# Fitting an antibody Fv to a Pseudomonas AsnC family regulator

The binder covered a largely helical surface, with adjoining loops, on an AsnC family transcriptional regulator from Pseudomonas. All structures and binding effects here were computed, not measured.

Target: MRKLERRGVIRGYGAIIDQHKVAPGVSLLVLAALSNQSGRAAQKAFEATLHNCPEVHECQLISGHFDYSLRLHCRDMEHYRLLSERWMNDDTLHIDKLVAHPVLAEVKTMAR

Starting Fv: VH: QITLKESGPTLVKPTQTLTLTCTVSGFSLTSYGVHWIRQPPGKALEWLGVIYVKGRTNYNAAFMSRLTITKDNSKNQVVLTMNNMDPVDTATYYCARLLSSLYILDYWGQGTLVTVSS VL: DIQMTQSPSSLSASVGDRVTITCKASQDIYNYLAWYQQKPGKAPKLLIYDGTKRYTGVPDRFSGSGYGTDFTFTISSLQPEDIATYFCQQYANSPWTFGQGTKLEIK

Predicted structure:
């Protein structure tokens, strides 16, 4: 362990946490597509909004039909509905499409 | 600088229609929605409605039957029309900018007092 | 409609005092609550949004806390320029509703 830390291979330690036991609610995988008219300014605005949104736990820029993959944690589906409605009504984000998939189980994950 | 300014009549007779104009500067109505809110003297603020960027509206159900909000993006104007005014509608009327990612009202006009009396 | 019950309705405090105002929603509004300051004859100013976040340019002495139904607004050290009416607003569900306000005066 100490050799791997000194070489920088191990950057730290973390716990694997059952989110439902610590913070009750629903976890969602959400895919977002921005409109063709959006450009870099809309991407930066979208990323900044997500950074300041406590419900958003992960956000990745992805390839394909969608531009972003998000991991959300909300208290319930009504909470997600309100949040997603606000994002869709925010014309500075230029969101064309949001598709939400409630997470049924964590099959395999990594700490941190 | 971001500004909103309400204009229109300050005195309206019962049963008449009120028309107020919100003129905005420092931002585009193609990028931000605008709300109308009123405050009767000595009472809490009341949300009347909103017009979104694409022209969709949402009205407080208590006023829906007599309330219309429209806009003209090229003139930087949002218009409130309220039919069948009554003395209880005496209030200061505000327009406010929707910061749409957060659904908050970050800039407000100074308001205009509208008195409804015979 | 979601009722916002704000207390106290008025408050008198000395410069340097810690001031606390509460707002209670009639149903869960998550963190969708804002606090405004309004001076007589002036437009309202946004201070706090999403329950806890200070709007741009708002001094550190203003803070908010709470989630769900019970929210608190705090001025950590009251200044003379803080004389105003303060009110909360929920934006979880239409119609968006406001607390009746707390009139803050300096002794």
């Amino acid at each position: 362990m100490r050799k791997l830390e000194r070489r920088g291979v191990i950057r730290g330690y973390g716990a694997i946490i059952d989110q439902h036991k610590v913070a009750p609610g629903v976890s969602l995988l959400v895919l977002a597509a921005l409109s063709n008219q959006s450009g870099r300014a809309a991407q930066k605005a979208f990323e900044a909004t997500l950074h300041n949104c406590p419900e958003v736990h992960e956000c990745q820029l992805i390839s394909g039909h969608f531009d972003y993959s998000l991991r959300l944690h909300c208290r319930d589906m009504e909470h997600y509905r309100l949040l997603s409605e606000r994002w869709m009504n925010d014309d500075t984000l230029h969101i064309d499409k949001l598709v939400a998939h409630p997470v049924l189980a964590e099959v395999k994950t990594m700490a941190r | 600088q971001i500004t909103l300014k309400e204009s229109g009549p300050t005195l309206v007779k019962p049963t008449q229609t009120l028309t107020l104009t919100c003129t905005v500067s420092g931002f585009s109505l193609t990028s931000y929605g605008v709300h109308w809110i009123r405050q009767p003297p000595g009472k809490a603020l009341e949300w009347l409605g909103v017009i979104y960027v694409k022209g969709r509206t949402n009205y407080n159900a208590a006023f829906m039957s007599r309330l219309t909000i429209t806009k003209d993006n090229s003139k930087n104007q949002v218009v409130l029309t309220m039919n069948n005014m009554d003395p209880v509608d005496t209030a200061t009327y505000y327009c406010a900018r929707l910061l749409s990612s957060l659904y908050i009202l970050d800039y407000w006009g100074q308001g205009t007092l509208v008195t409804v009396s015979s | 409609d979601i009722q916002m019950t704000q207390s106290p309705s008025s408050l008198s405090a000395s410069v340097g005092d810690r001031v606390t105002i509460t707002c209670k929603a009639s149903q869960d509004i998550y963190n969708y609550l804002a606090w405004y300051q309004q001076k007589p004859g002036k437009a309202p100013k946004l201070l706090i949004y999403d329950g806890t976040k200070r709007y741009t340019g708002v001094p550190d002495r203003f803070s908010g806390s709470g989630y769900g139904t019970d929210f608190t607004f705090t001025i950590s050290s009251l200044q003379p320029e803080d004389i105003a009416t303060y009110f909360c607003q929920q934006y979880a569900n239409s119609p968006w509703t406001f607390g009746q306000g707390t009139k803050l005066e300096i002794k």

Numbering is sequential along each chain, and binder residues are marked heavy or light. Initially, light CDR1 lay against target Arg75, Asp76, His79, Leu82 and Arg86, while heavy CDR3 met target Arg86, Asn89 and Asp90. Each variant was made from, and compared with, the best design so far, called the template.

## 1. Heavy serine 100 to tyrosine, light tyrosine 30 to serine

Heavy Ser100 hydrogen-bonded to target Asp90. Light Tyr30 lay against target Arg75, His79 and Leu82 and hydrogen-bonded to Asp76. The variant was predicted to associate far less readily than the template. No reliable pose emerged; crowding at one site or lost packing at the other could have been responsible.

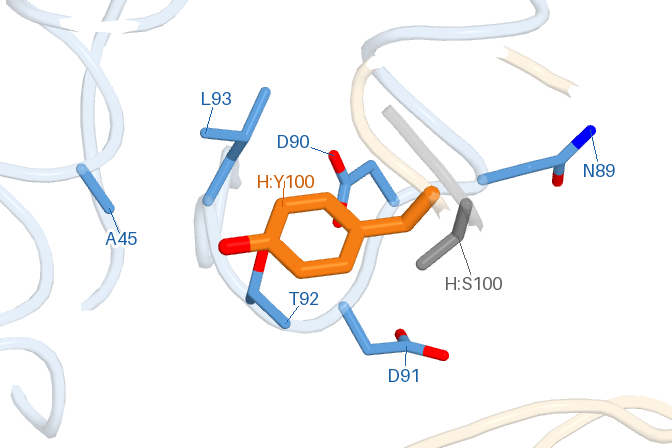
Heavy serine 100 to tyrosine, overlaid on the template pose near target Asn89 and Asp90, with the old side chain gray, the new orange and the target blue. The close-ups each come from a single predicted structure, whose polar contacts are dashed; the description keeps to bonds found in a majority of the models.

## 2. Heavy arginine 56 to serine, light alanine 92 to leucine

Heavy Arg56 in CDR2 grazed target Asn89, and light Ala92 in CDR3 grazed target Leu82. Applied together, the substitutions were predicted to be detrimental. The variant could not be placed reliably, and such faint contacts did not explain the loss.

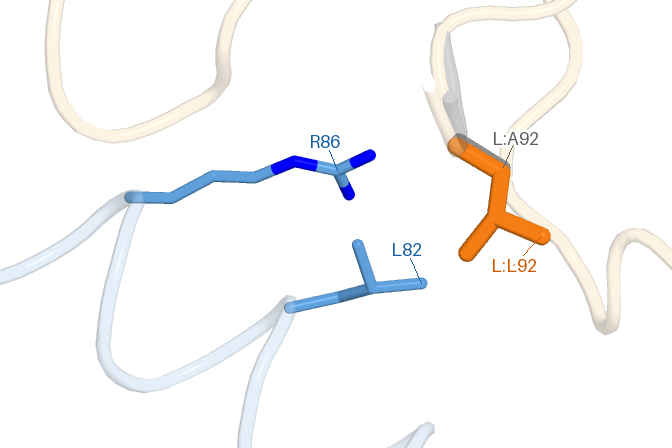
Light alanine 92 to leucine, overlaid on the template pose near target Leu82 and Arg86.

## 3. Heavy tyrosine 103 to isoleucine, light tyrosine 32 to phenylalanine

Heavy Tyr103 rested on target Arg86 and hydrogen-bonded to Asn89; light Tyr32 covered target His79, Leu82 and Arg86. The pair was predicted to be roughly neutral, and the template stayed. Heavy Ile103 only brushed target Arg86, while light Phe32 kept the ring's contacts and added target Leu83. Either both changes were tolerated or they offset each other.

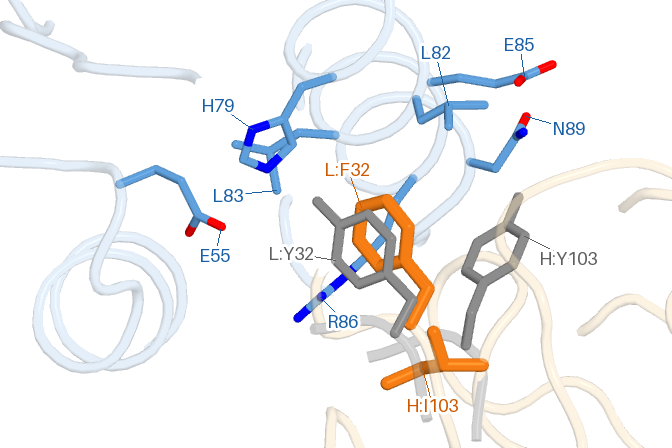
Heavy tyrosine 103 to isoleucine and light tyrosine 32 to phenylalanine, near target Leu83, Arg86 and Asn89.

## 4. Light tyrosine 32 to threonine, light tyrosine 91 to arginine

Light Tyr32 lay on the helix carrying target Arg86, a residue that light Tyr91 just reached. Once both were replaced, the modelled interaction weakened sharply, leaving no dependable pose. Losing the rings, or placing a positive charge near target Arg86, may have been the cause.

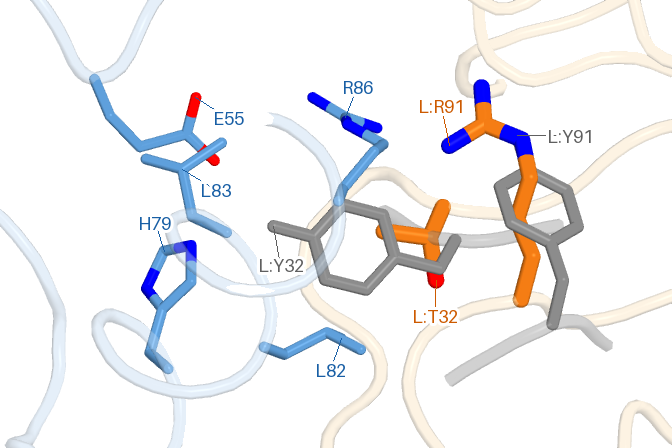
Light tyrosine 32 to threonine and tyrosine 91 to arginine, near target His79, Leu82 and Arg86.

## 5. Light tyrosine 32 to arginine

Here only the ring covering target His79, Leu82 and Arg86 was replaced. The variant was predicted to associate far less readily and had no trustworthy pose. A flexible, positive side chain probably suited neither the leucine surface nor the neighbouring target arginine.

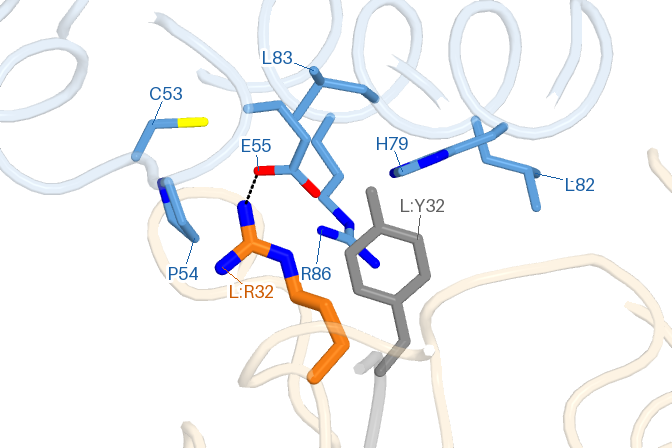
Light tyrosine 32 to arginine, near target His79, Leu82 and Arg86.

## 6. Light asparagine 31 to tyrosine

Light Asn31 scarcely reached the target loop residues Pro54 and Glu55. The substitution was predicted to be beneficial, and this variant became the template. Light Tyr31 lay against both and hydrogen-bonded to target Glu55, as light Tyr32 now did too. Engaging this loop apparently outweighed losing the heavy CDR3 hydrogen bonds to target Asp90.

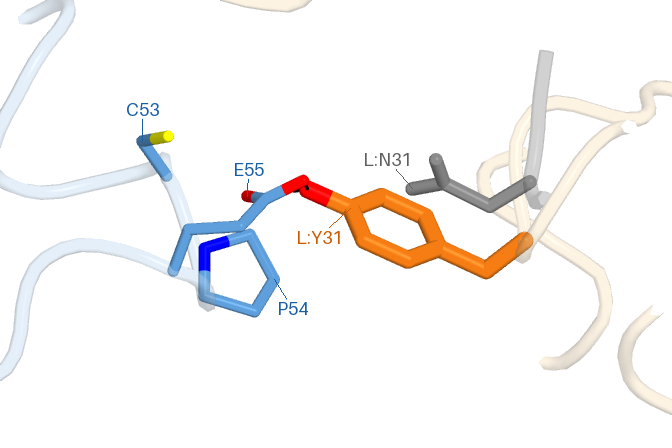
Light asparagine 31 to tyrosine, near target Pro54 and Glu55.

## 7. Heavy arginine 56 to asparagine, light tyrosine 31 to proline

In this template, heavy Arg56 hydrogen-bonded to the backbone of target Asn89, and light Tyr31 held target Pro54 and Glu55. The pair was expected to be detrimental. Neither new residue kept a steady contact, and fresh heavy-chain contacts with target Asp90 and Asp91 apparently did not compensate.

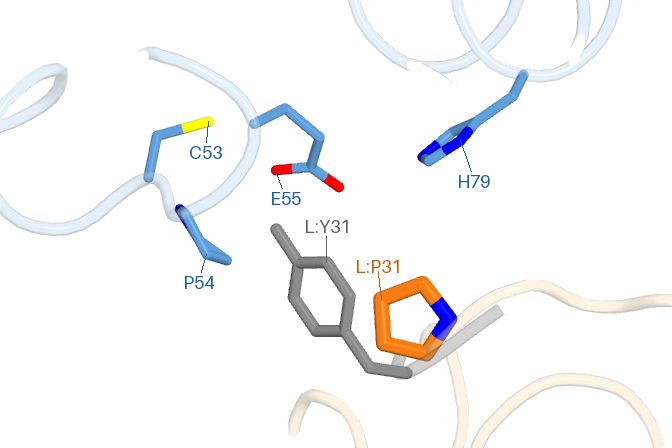
Light tyrosine 31 to proline, near target Pro54, Glu55 and His79.

## 8. Light tyrosine 31 to valine

Light Tyr31 offered target Pro54 and Glu55 a ring and a hydroxyl. Once valine was introduced, the computed interaction weakened greatly, with no credible pose. Valine was probably too short for this loop, and its side chain could not hydrogen-bond.

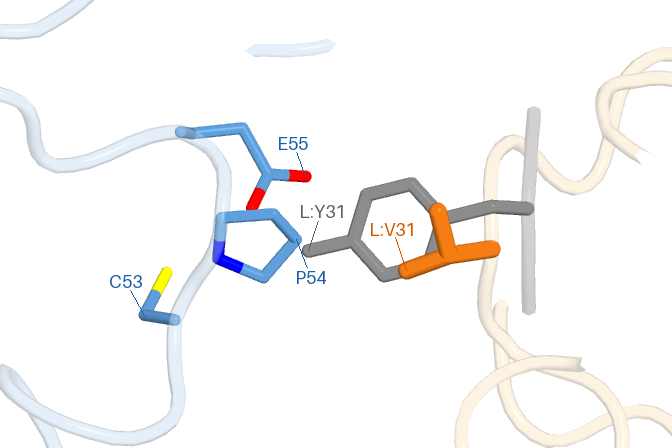
Light tyrosine 31 to valine, near target Pro54 and Glu55.

## 9. Light asparagine 93 to lysine

Light Asn93 in CDR3 leaned on target Leu82. The variant was predicted to associate about as readily as the template, which was retained. Light Lys93 found no lasting partner, but light Tyr30 regained contact with target Leu82, perhaps making up the difference.

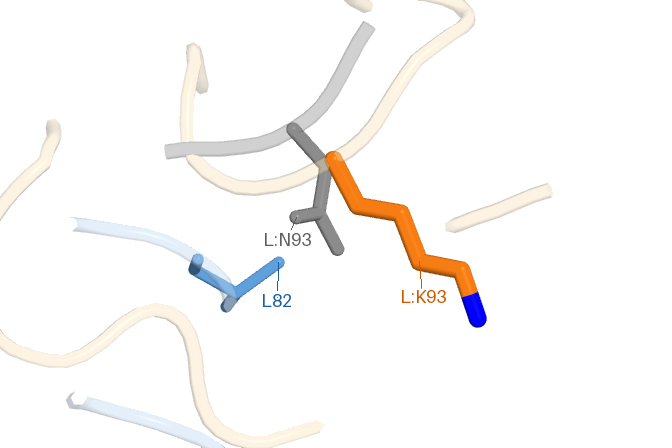
Light asparagine 93 to lysine, near target Leu82.

## 10. Heavy serine 101 to isoleucine, light tyrosine 31 to asparagine

Heavy Ser101 skimmed target Thr49 and Asn52, while light Tyr31 engaged target Pro54 and Glu55. Applied to this binder, the pair was predicted to be strongly detrimental, and the pose was uncertain. Undoing variant 6 probably contributed, and the bulkier isoleucine may have added crowding.

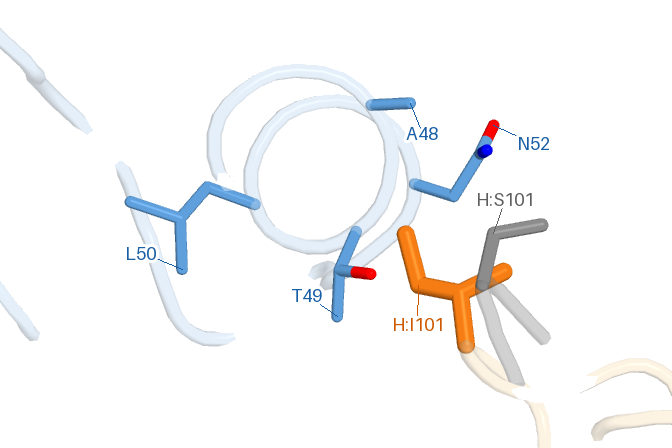
Heavy serine 101 to isoleucine, overlaid on the template pose near target Thr49 and Asn52.

## 11. Heavy lysine 54 to arginine, light tyrosine 31 to arginine

Heavy Lys54 in CDR2 touched target Asp91, and light Tyr31 hydrogen-bonded to target Glu55. The pair was expected to be highly beneficial and entered the template.

Heavy Arg54 hydrogen-bonded to target His94 and, through its backbone, to Asp91, while heavy Tyr52 and Val53 gained contacts nearby. Light Arg31 kept the packing against target Pro54 and formed a salt bridge with Glu55. Arginine's reach and hydrogen-bond donors plausibly suited both loops, though neither substitution was tested alone.

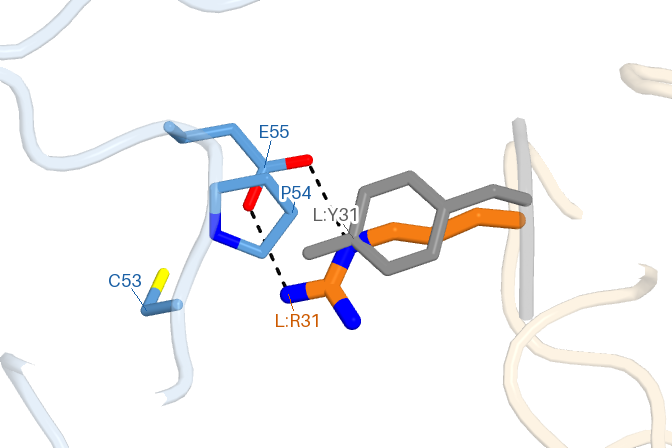
Light tyrosine 31 to arginine, near target Pro54 and Glu55.

## 12. Light tyrosine 32 to glutamate

Light Tyr32 now sat against target His79 and Arg86, hydrogen-bonding to the histidine. Once glutamate was introduced, the predicted interaction weakened severely. Light Glu32 formed a salt bridge with target Arg86 but came close to the like-charged Glu55. Repulsion and lost ring packing probably outweighed the bridge.

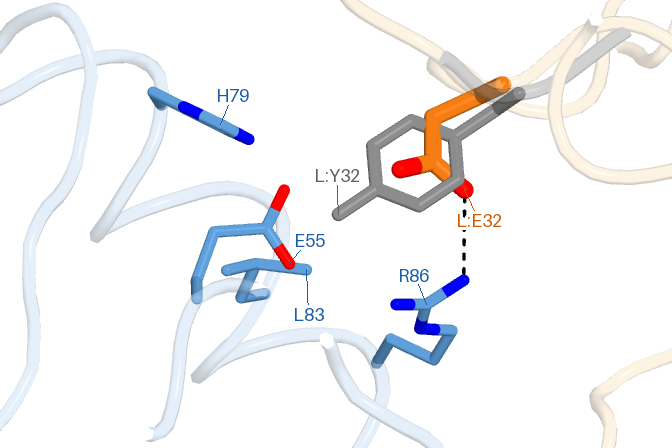
Light tyrosine 32 to glutamate, near target Glu55, His79 and Arg86.

## 13. Light tyrosine 32 to tryptophan, light asparagine 93 to lysine

Light Tyr32 contacted target His79 and Arg86, and light Asn93 touched target Leu82. The variant was predicted to associate more readily and became the template. Light Trp32 spanned target His79, Leu82, Leu83 and Arg86; light Lys93 touched target Leu82 but approached the positive Arg81. The larger ring was the likelier cause, since the lysine alone had appeared neutral on an earlier template.

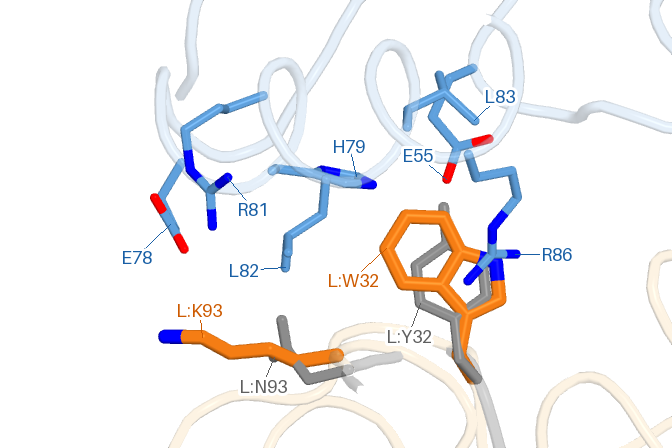
Light tyrosine 32 to tryptophan and asparagine 93 to lysine, near target Arg81, Leu82, Leu83 and Arg86.

## 14. Light arginine 31 to tyrosine, light lysine 93 to glycine

Light Arg31 paired with target Glu55, and light Lys93 lay by target Leu82 and Arg81. The substitutions were predicted to be about neutral and were not kept. Light Tyr31 covered target Pro54 and hydrogen-bonded to Glu55, while light Gly93 made no steady contact. Tyrosine seemed able to stand in for arginine, although relief of the lysine's repulsion could have masked a cost.

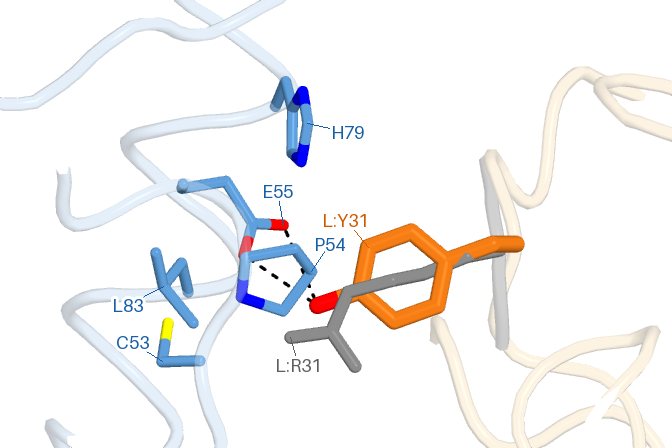
Light arginine 31 to tyrosine, near target Pro54 and Glu55.

## 15. Heavy arginine 54 to lysine, light arginine 31 to lysine

Heavy Arg54 hydrogen-bonded to target Asp91 and His94, and light Arg31 bridged to target Glu55. Relative to the template, the pair was expected to be highly detrimental. No convincing pose remained despite the conserved charges, suggesting that arginine's flat guanidinium group mattered at one or both sites.

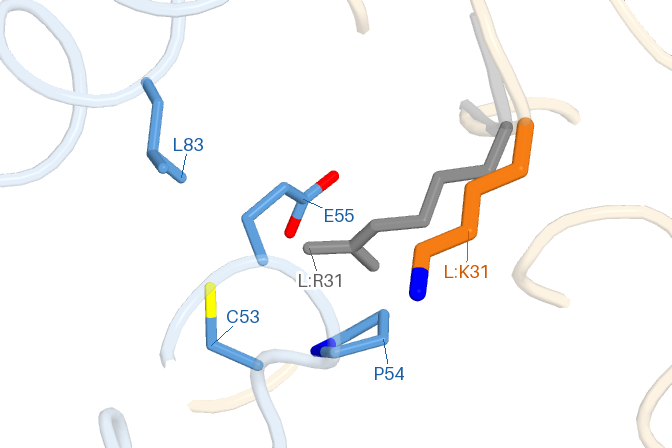
Light arginine 31 to lysine, overlaid on the template pose near target Pro54 and Glu55.

## The resulting design and the target's preferences

Variant 13 was the best overall, with a confidently modelled interface and far better predicted binding than the start. It carried forward heavy Arg54 and light Arg31, Trp32 and Lys93.

Final Fv: VH: QITLKESGPTLVKPTQTLTLTCTVSGFSLTSYGVHWIRQPPGKALEWLGVIYVRGRTNYNAAFMSRLTITKDNSKNQVVLTMNNMDPVDTATYYCARLLSSLYILDYWGQGTLVTVSS VL: DIQMTQSPSSLSASVGDRVTITCKASQDIYRWLAWYQQKPGKAPKLLIYDGTKRYTGVPDRFSGSGYGTDFTFTISSLQPEDIATYFCQQYAKSPWTFGQGTKLEIK

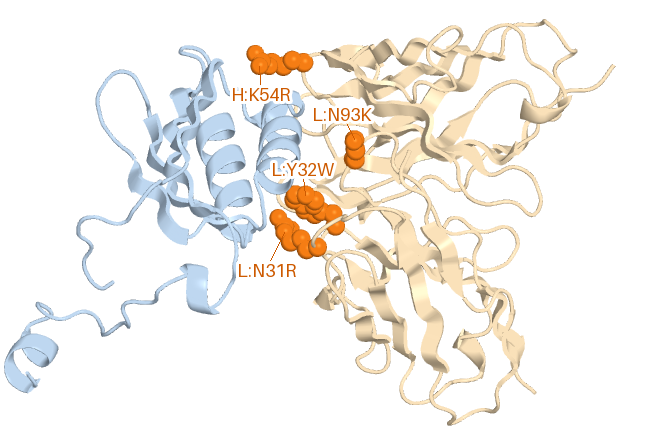
The whole final complex, with the target pale blue, the binder pale orange and side chains differing from the start as orange spheres.

The predictions favored an aromatic residue at light 32, probably best as tryptophan, over target His79, Leu82, Leu83 and Arg86. At light 31 they favored arginine or tyrosine, which could cover target Pro54 while bonding to Glu55. The best designs also had heavy Arg54 against target Asp91 and His94, and kept light Tyr30, heavy Ser100 and heavy Arg56, although none of these was tested alone. Light 93 appeared tolerant.

The predictions argued against charged residues at light 32, short side chains at light 31, and treating lysine as interchangeable with arginine. On this surface, they favored charge pairing when close packing came with it.